# Nanobody substitutions against ATG10

The target was the ubiquitin-like-conjugating enzyme ATG10 from *Gibberella zeae*.

Target sequence: MSIENFPSLNSEEFTEACHHLDRQYCQAPLGSERARWKLRLCNALCTDFSYGGGFTTYVQIRRPLEFDLDHGDLSLDLDGFSFSDEKGPHVSIAEDKDMLDAEEADEAALIRQRARPEIAMVEYEIHLHPTYRVPCLWFTLRNLPADEPAFDVDTVFRRLVPDEYKAGLRTLGNVGGISADHHPITGVPSFFVHPCLLGDAISKFECDRTNYLMIWLGLVGGCVGLWVPKEMAMQ

Starting nanobody, numbered sequentially along the chain: QLQLVESGGGLVQAGGSMRLSCAASGSAVILMTGWHRQAPGKQRELVAAIIRYYAKYDDSVKGRFTISRDNTKNTVYLQMNSLKVEDTAVYYCARLVLRPGGTDWYWGQGTQVTVSS

All structures and binding changes were computed rather than measured, reflecting how a structure prediction model rated each variant's interface.

## Ser27Tyr

Ser27Tyr, in the binder's CDR1, was computed to be unfavorable relative to the starting design, which remained the parent. Serine had hydrogen-bonded to the backbone of target Gly168, whereas tyrosine rested against target Ala167. The new packing may have been poor compensation for that bond, although CDR2 contacts also changed.

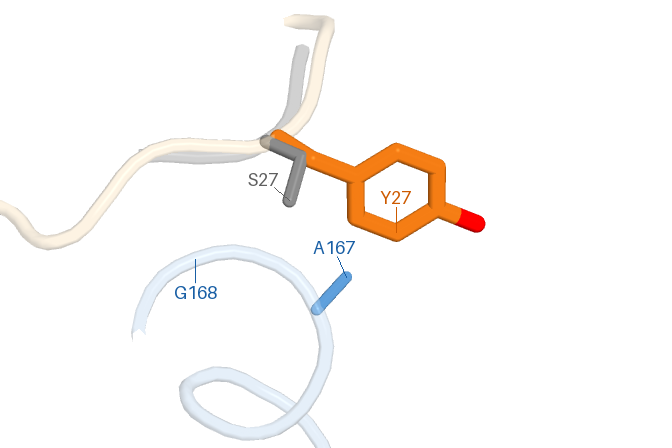
Ser27Tyr beside target Ala167 and Gly168, with the old side chain in gray, the new one in orange and target residues in blue. Throughout, dashed lines are the polar contacts of just the one model drawn; only those that persist from model to model count as bonds in the text.

## Tyr53Leu

Predicted affinity was lower with Tyr53Leu in CDR2, and the substitution was dropped. The parent's tyrosine lay against target Lys230 and Ala233. Leucine may have covered that surface less well than an aromatic ring, but the variant could not be placed reliably enough to tell.

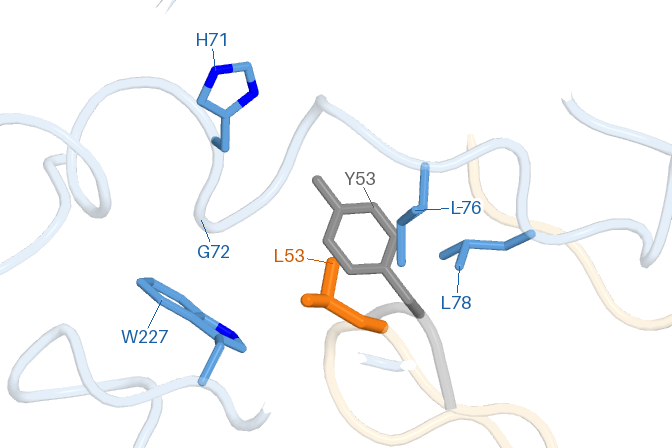
Tyr53Leu, with the old binder laid onto the new pose, near target His71, Gly72, Leu76, Leu78 and Trp227.

## Leu96Gln, Leu98Pro and Thr103Leu

Together, the CDR3 substitutions Leu96Gln, Leu98Pro and Thr103Leu were computed to be strongly unfavorable, so the parent was kept. Binder Leu96 had touched target Ala201, and binder Leu98 had met target Leu172 and Leu197. Binder Thr103 had also contacted target Leu197 while hydrogen-bonding to target Asp200.

The variant's binding geometry was uncertain. Removing two leucines and a hydroxyl plausibly spoiled the fit to these target helices, but the individual effects could not be separated.

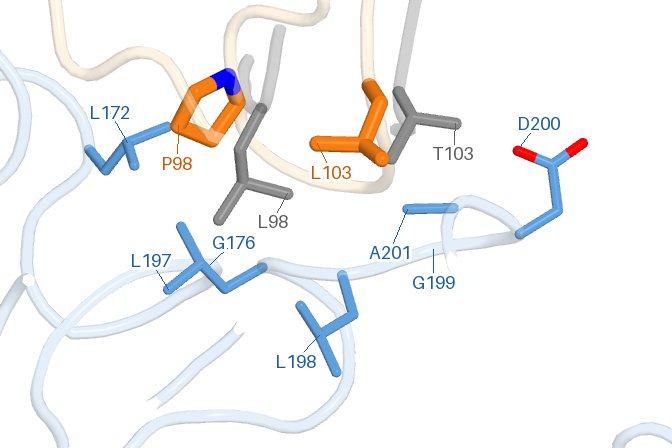
Thr103Leu and Leu98Pro with target Leu172, Leu197, Asp200, Ala201 and nearby residues.

## Leu98Met

Leu98Met in CDR3 left predicted affinity about the same and was not adopted. Methionine preserved the contacts with target Leu172 and Leu197 and reached target Gly176 and Leu198, while binder Leu96 lost touch with target Ala201. This hydrophobic patch seemed to accept either side chain, with no net benefit from the longer reach.

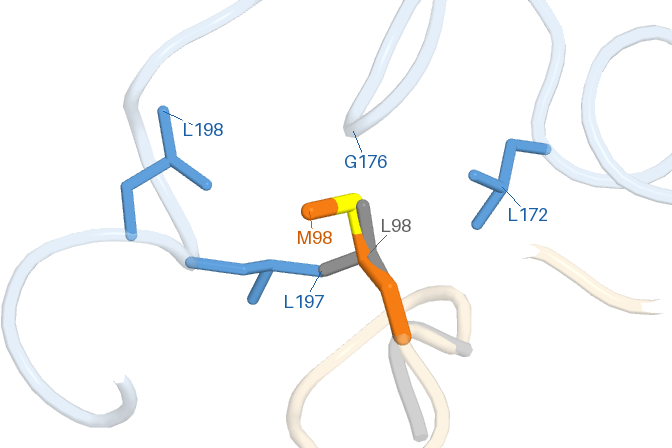
Leu98Met among target Leu172, Gly176, Leu197 and Leu198.

## Tyr53Trp

The CDR2 substitution Tyr53Trp was computed to be roughly neutral, and tyrosine stayed. Tryptophan still met target Lys230 and Ala233, added packing against target Gly72, Asp73 and Pro229, and hydrogen-bonded to the target backbone at Gly72 and Val228. Elsewhere, binder Val29, Met32 and Ile51 each lost a contact, which may have offset those gains.

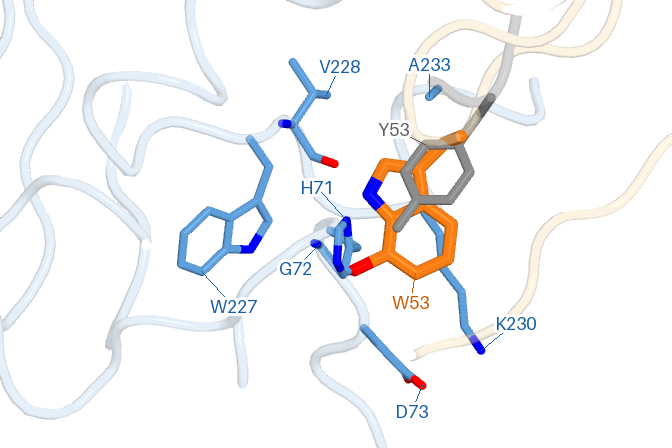
Tyr53Trp with target residues including Gly72, Asp73, Val228, Lys230 and Ala233.

## Leu96Trp

With Leu96Trp in CDR3, predicted affinity was much lower, and the parent was retained. Leucine had sat against Ala201 on a target helix. No dependable pose emerged for the tryptophan variant, so a lack of room for the large ring was only a possible explanation.

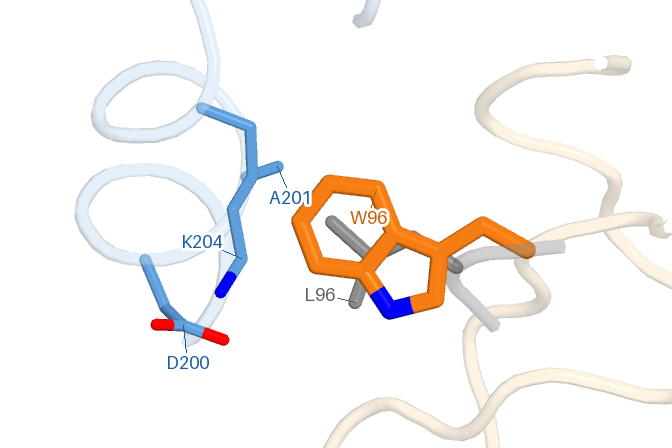
Leu96Trp beside target Asp200, Ala201 and Lys204.

## Arg52Trp

With Arg52Trp in CDR2, predicted affinity was higher, and this variant became the parent. Arginine had leaned on target Trp227. Tryptophan kept that contact, extended it to target Val228 and hydrogen-bonded to that valine's backbone. A broad ring with a hydrogen-bond donor probably suited this nonpolar loop and its accessible backbone better than a charged side chain did. In CDR1, binder Ser27 and Ala28 also gained hydrogen bonds to the backbone of target Glu164.

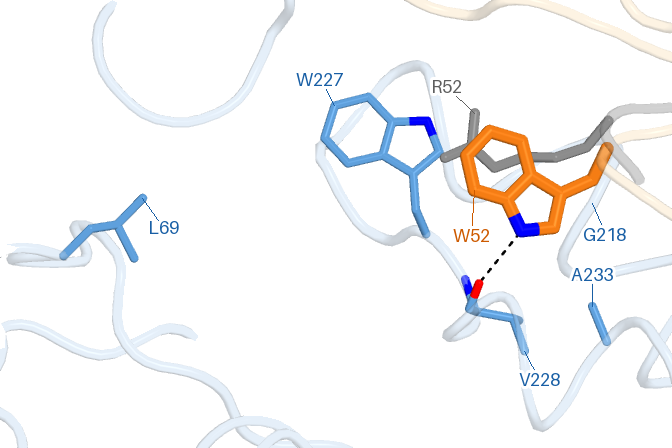
Arg52Trp with target Leu69, Gly218, Trp227, Val228 and Ala233.

## Leu31Pro, Ile51Val and Trp52Asn

Combining Leu31Pro in CDR1 with Ile51Val and Trp52Asn in CDR2 was computed to be strongly unfavorable, and the Arg52Trp parent stood. Proline kept leucine's contact with target Leu219 but not the one with target Ala201. Valine retained isoleucine's packing against target Phe205, Gly218 and Leu219 and added target Ile215. Asparagine only grazed target Trp227 and Val228, without tryptophan's hydrogen bond.

Both CDR1 bonds to target Glu164 also disappeared. The thinner packing at binder position 52, or proline's restriction of the CDR1 backbone, could have contributed.

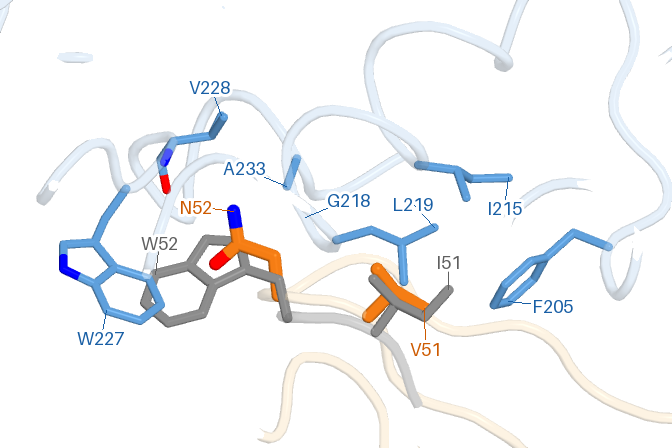
Ile51Val and Trp52Asn with target residues including Phe205, Ile215, Leu219, Trp227 and Val228.

## Leu31Asn, Ile51Val and Arg99Thr

Combining Leu31Asn, Ile51Val and Arg99Thr, one in each CDR, was computed to be strongly favorable, and all three were carried forward. Where leucine had offered only nonpolar contact with target Ala201 and Leu219, asparagine packed against target Tyr165 and hydrogen-bonded to it. Its backbone also formed a hydrogen bond with the backbone of target Leu219.

Valine again added target Ile215, and binder position 99 remained at the fringe, near target Leu197. The new polar anchoring of CDR1 was a plausible source of the gain, though no variant tested it alone.

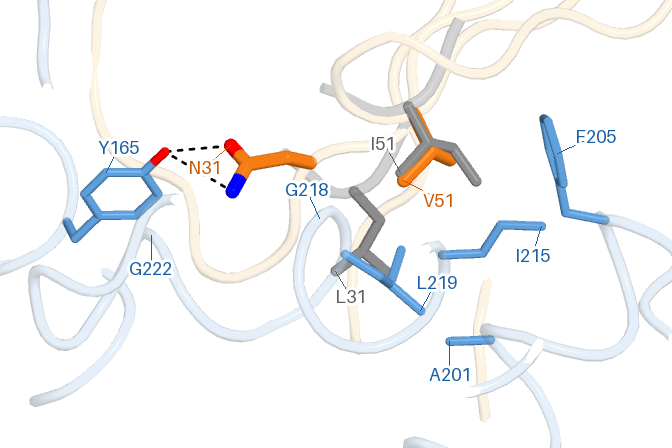
Ile51Val and Leu31Asn with target residues including Tyr165, Phe205, Ile215 and Leu219.

## Asn31Pro, Tyr53Phe and Thr103Ser

The variant carrying Asn31Pro, Tyr53Phe and Thr103Ser had much lower predicted affinity than its parent and was set aside. Proline, which has neither a side-chain amide nor a backbone NH, lost the bonds to target Tyr165 and Leu219 and touched target Gly218 instead. Phenylalanine left target Lys230 and lay along target Ala233, Met234 and Gln235. Serine made no lasting contact, whereas threonine had bonded to target Asp200 and Lys204. The whole binder shifted, so some losses may have followed from that movement.

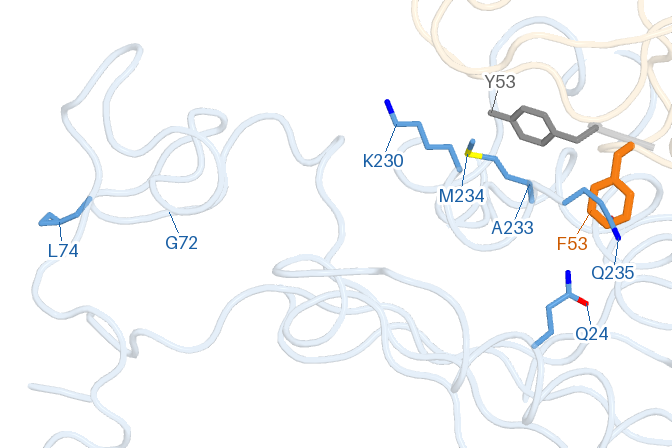
Tyr53Phe near target residues including Lys230, Ala233, Met234 and Gln235.

## Lys56Arg

Predicted affinity was essentially unchanged by Lys56Arg in CDR2, so lysine was kept. Both side chains lay against target Phe205 and hydrogen-bonded to the backbone of target Lys204. Arginine added packing and a salt bridge with target Glu206, perhaps to little effect because water competes well for charged groups on a loop.

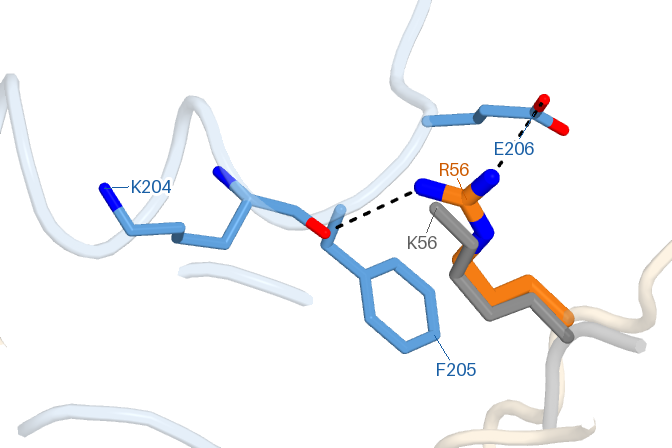
Lys56Arg beside target Lys204, Phe205 and Glu206.

## Pro100Trp

Pro100Trp in CDR3 gave much lower predicted affinity and was not retained. In the parent, proline had no persistent partner. Tryptophan reached target Thr171, Val175 and Gly176, and its backbone bonded to that of target Gly168. However, the binder moved, separating its Val29 from target Gly168 and Leu169 and breaking the bond between its Ala28 and target Glu164. The added bulk, or the loss of proline's rigidity, apparently unseated CDR1.

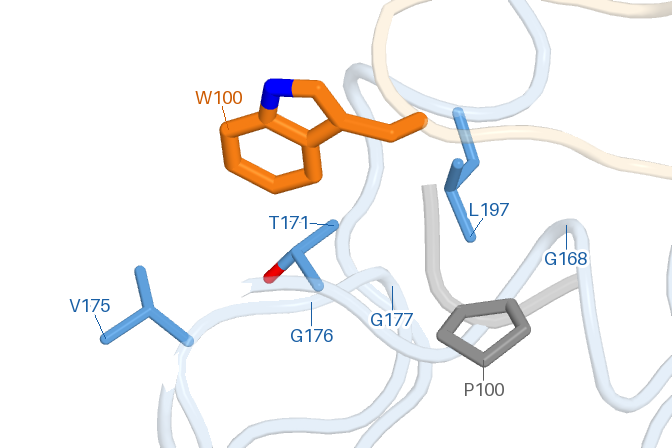
Pro100Trp, with the old binder laid onto the new pose, near target Gly168, Thr171, Val175 and Gly176.

## Trp52Gly, Ala55Thr and Thr103Ser

Trp52Gly and Ala55Thr in CDR2, with Thr103Ser in CDR3, gave higher predicted affinity, making this variant the parent. Glycine gave up tryptophan's packing against target Trp227 and its bond to the backbone of target Val228. The neighboring binder Tyr53 now bonded to that backbone and packed against target Val228 and Pro229, suggesting that glycine's small size or flexibility let it take over.

Threonine at binder position 55, like alanine, scarcely reached target Phe205. Serine at 103 maintained the hydrogen bonds to target Asp200 and Lys204 and added one from its own backbone to the aspartate. Any of the three substitutions could have contributed.

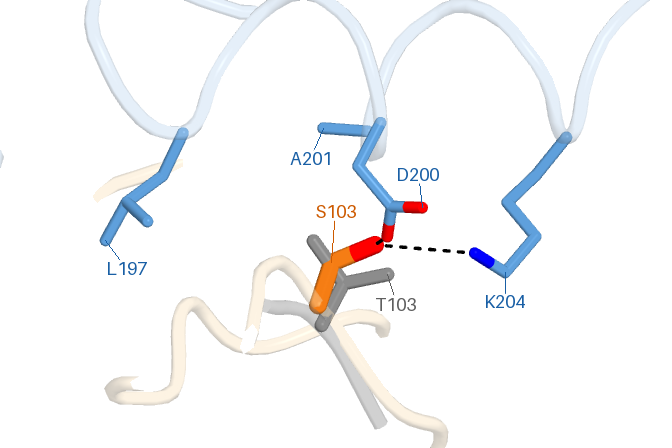
Thr103Ser with target Leu197, Asp200, Ala201 and Lys204.

## Asn31Leu, Gly52Gln and Thr99Gly

Asn31Leu, Gly52Gln and Thr99Gly were jointly computed to be strongly unfavorable, leaving the parent in place. Leucine touched target Leu219 but lacked asparagine's hydrogen bonds to that residue and to target Tyr165. Binder Ile30 and Met32 lost packing too. Glutamine, replacing a glycine that made little contact, bonded to the target backbone at Leu217, Leu226 and Val228, while binder position 99 stayed peripheral. The losses in CDR1 may have outweighed the new bonds.

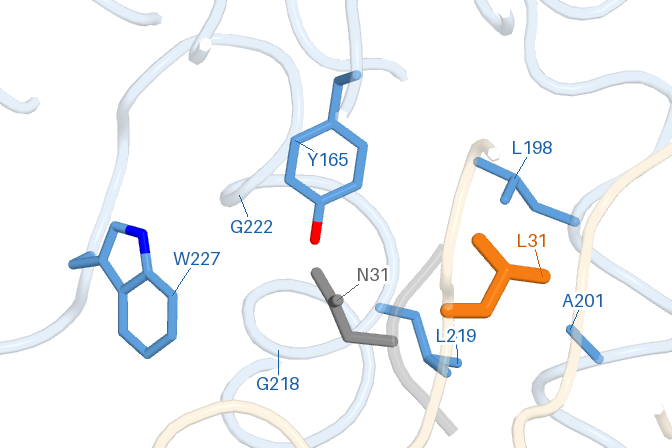
Asn31Leu with target residues including Tyr165, Ala201, Gly218 and Leu219.

## Gly26Lys, Asn31Ile and Ser103His

With Gly26Lys and Asn31Ile in CDR1 and Ser103His in CDR3, predicted affinity was much lower, and none was adopted. Binder Gly26 had only brushed target Glu164, but the asparagine had bonded to target Tyr165 and Leu219, and the serine to target Asp200 and Lys204. Disturbing both polar sites was a likely cause, although the variant's placement was too uncertain to assign new contacts.

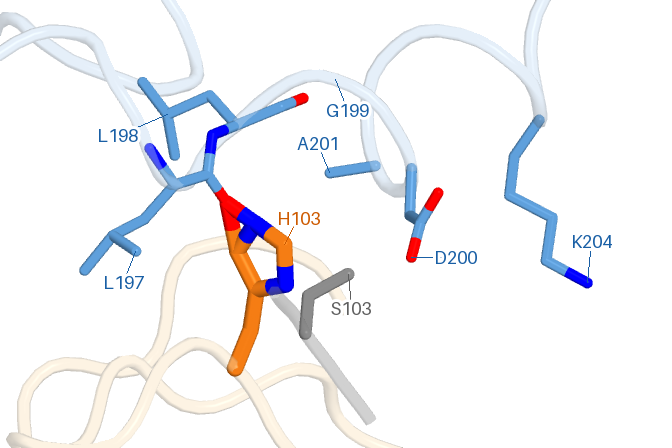
Ser103His near target residues including Leu197, Asp200, Ala201 and Lys204.

## Final design

The best design carried Leu31Asn, Ile51Val, Arg52Gly (by way of tryptophan), Ala55Thr, Arg99Thr and Thr103Ser. Its interface was modelled with confidence, and its predicted affinity was much higher than that of the starting nanobody.

Final sequence: QLQLVESGGGLVQAGGSMRLSCAASGSAVINMTGWHRQAPGKQRELVAAIVGYYTKYDDSVKGRFTISRDNTKNTVYLQMNSLKVEDTAVYYCARLVLTPGGSDWYWGQGTQVTVSS

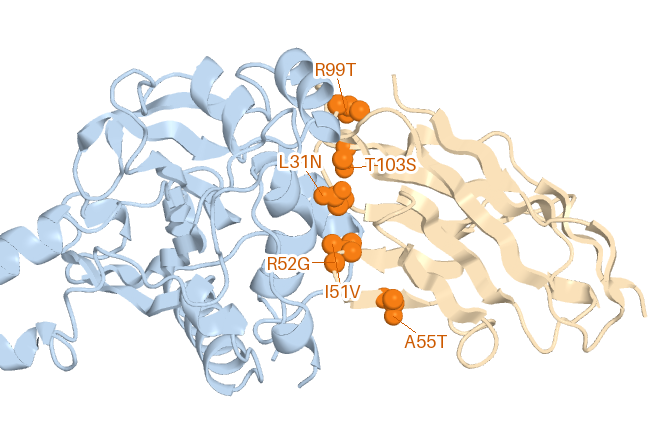
The final complex, with the target in pale blue, the binder in pale orange and side chains that differ from the start as orange spheres.

## What the predictions favored

The predictions favored nonpolar side chains across the target's helical surface. Binder Val29 and Leu98 shared target Leu172, and methionine was tolerated at 98. Binder Ile30, Met32, Ala49, Val51 and Tyr54 together covered target Phe205, Ile215 and Leu219, while binder Leu96 met target Ala201 and Lys204.

Compact polar residues accompanied this packing in the best designs: asparagine at binder position 31 for target Tyr165 and the Leu219 backbone, and serine or threonine at 103 for target Asp200 and Lys204. Along the target stretch from Trp227 to Ala233, tyrosine or tryptophan at binder position 53 fared better than leucine. At binder position 52, tryptophan was preferred to arginine, and glycine served in a combination where binder Tyr53 engaged target Val228.

The changes to avoid, by these predictions, were tyrosine at binder position 27, leucine at 53 and tryptophan at 96 or 100. Every variant that replaced binder Asn31 also had much lower predicted affinity, although each carried other substitutions. Extra contacts alone were a poor guide, especially when they came at the expense of the existing CDR1 contacts.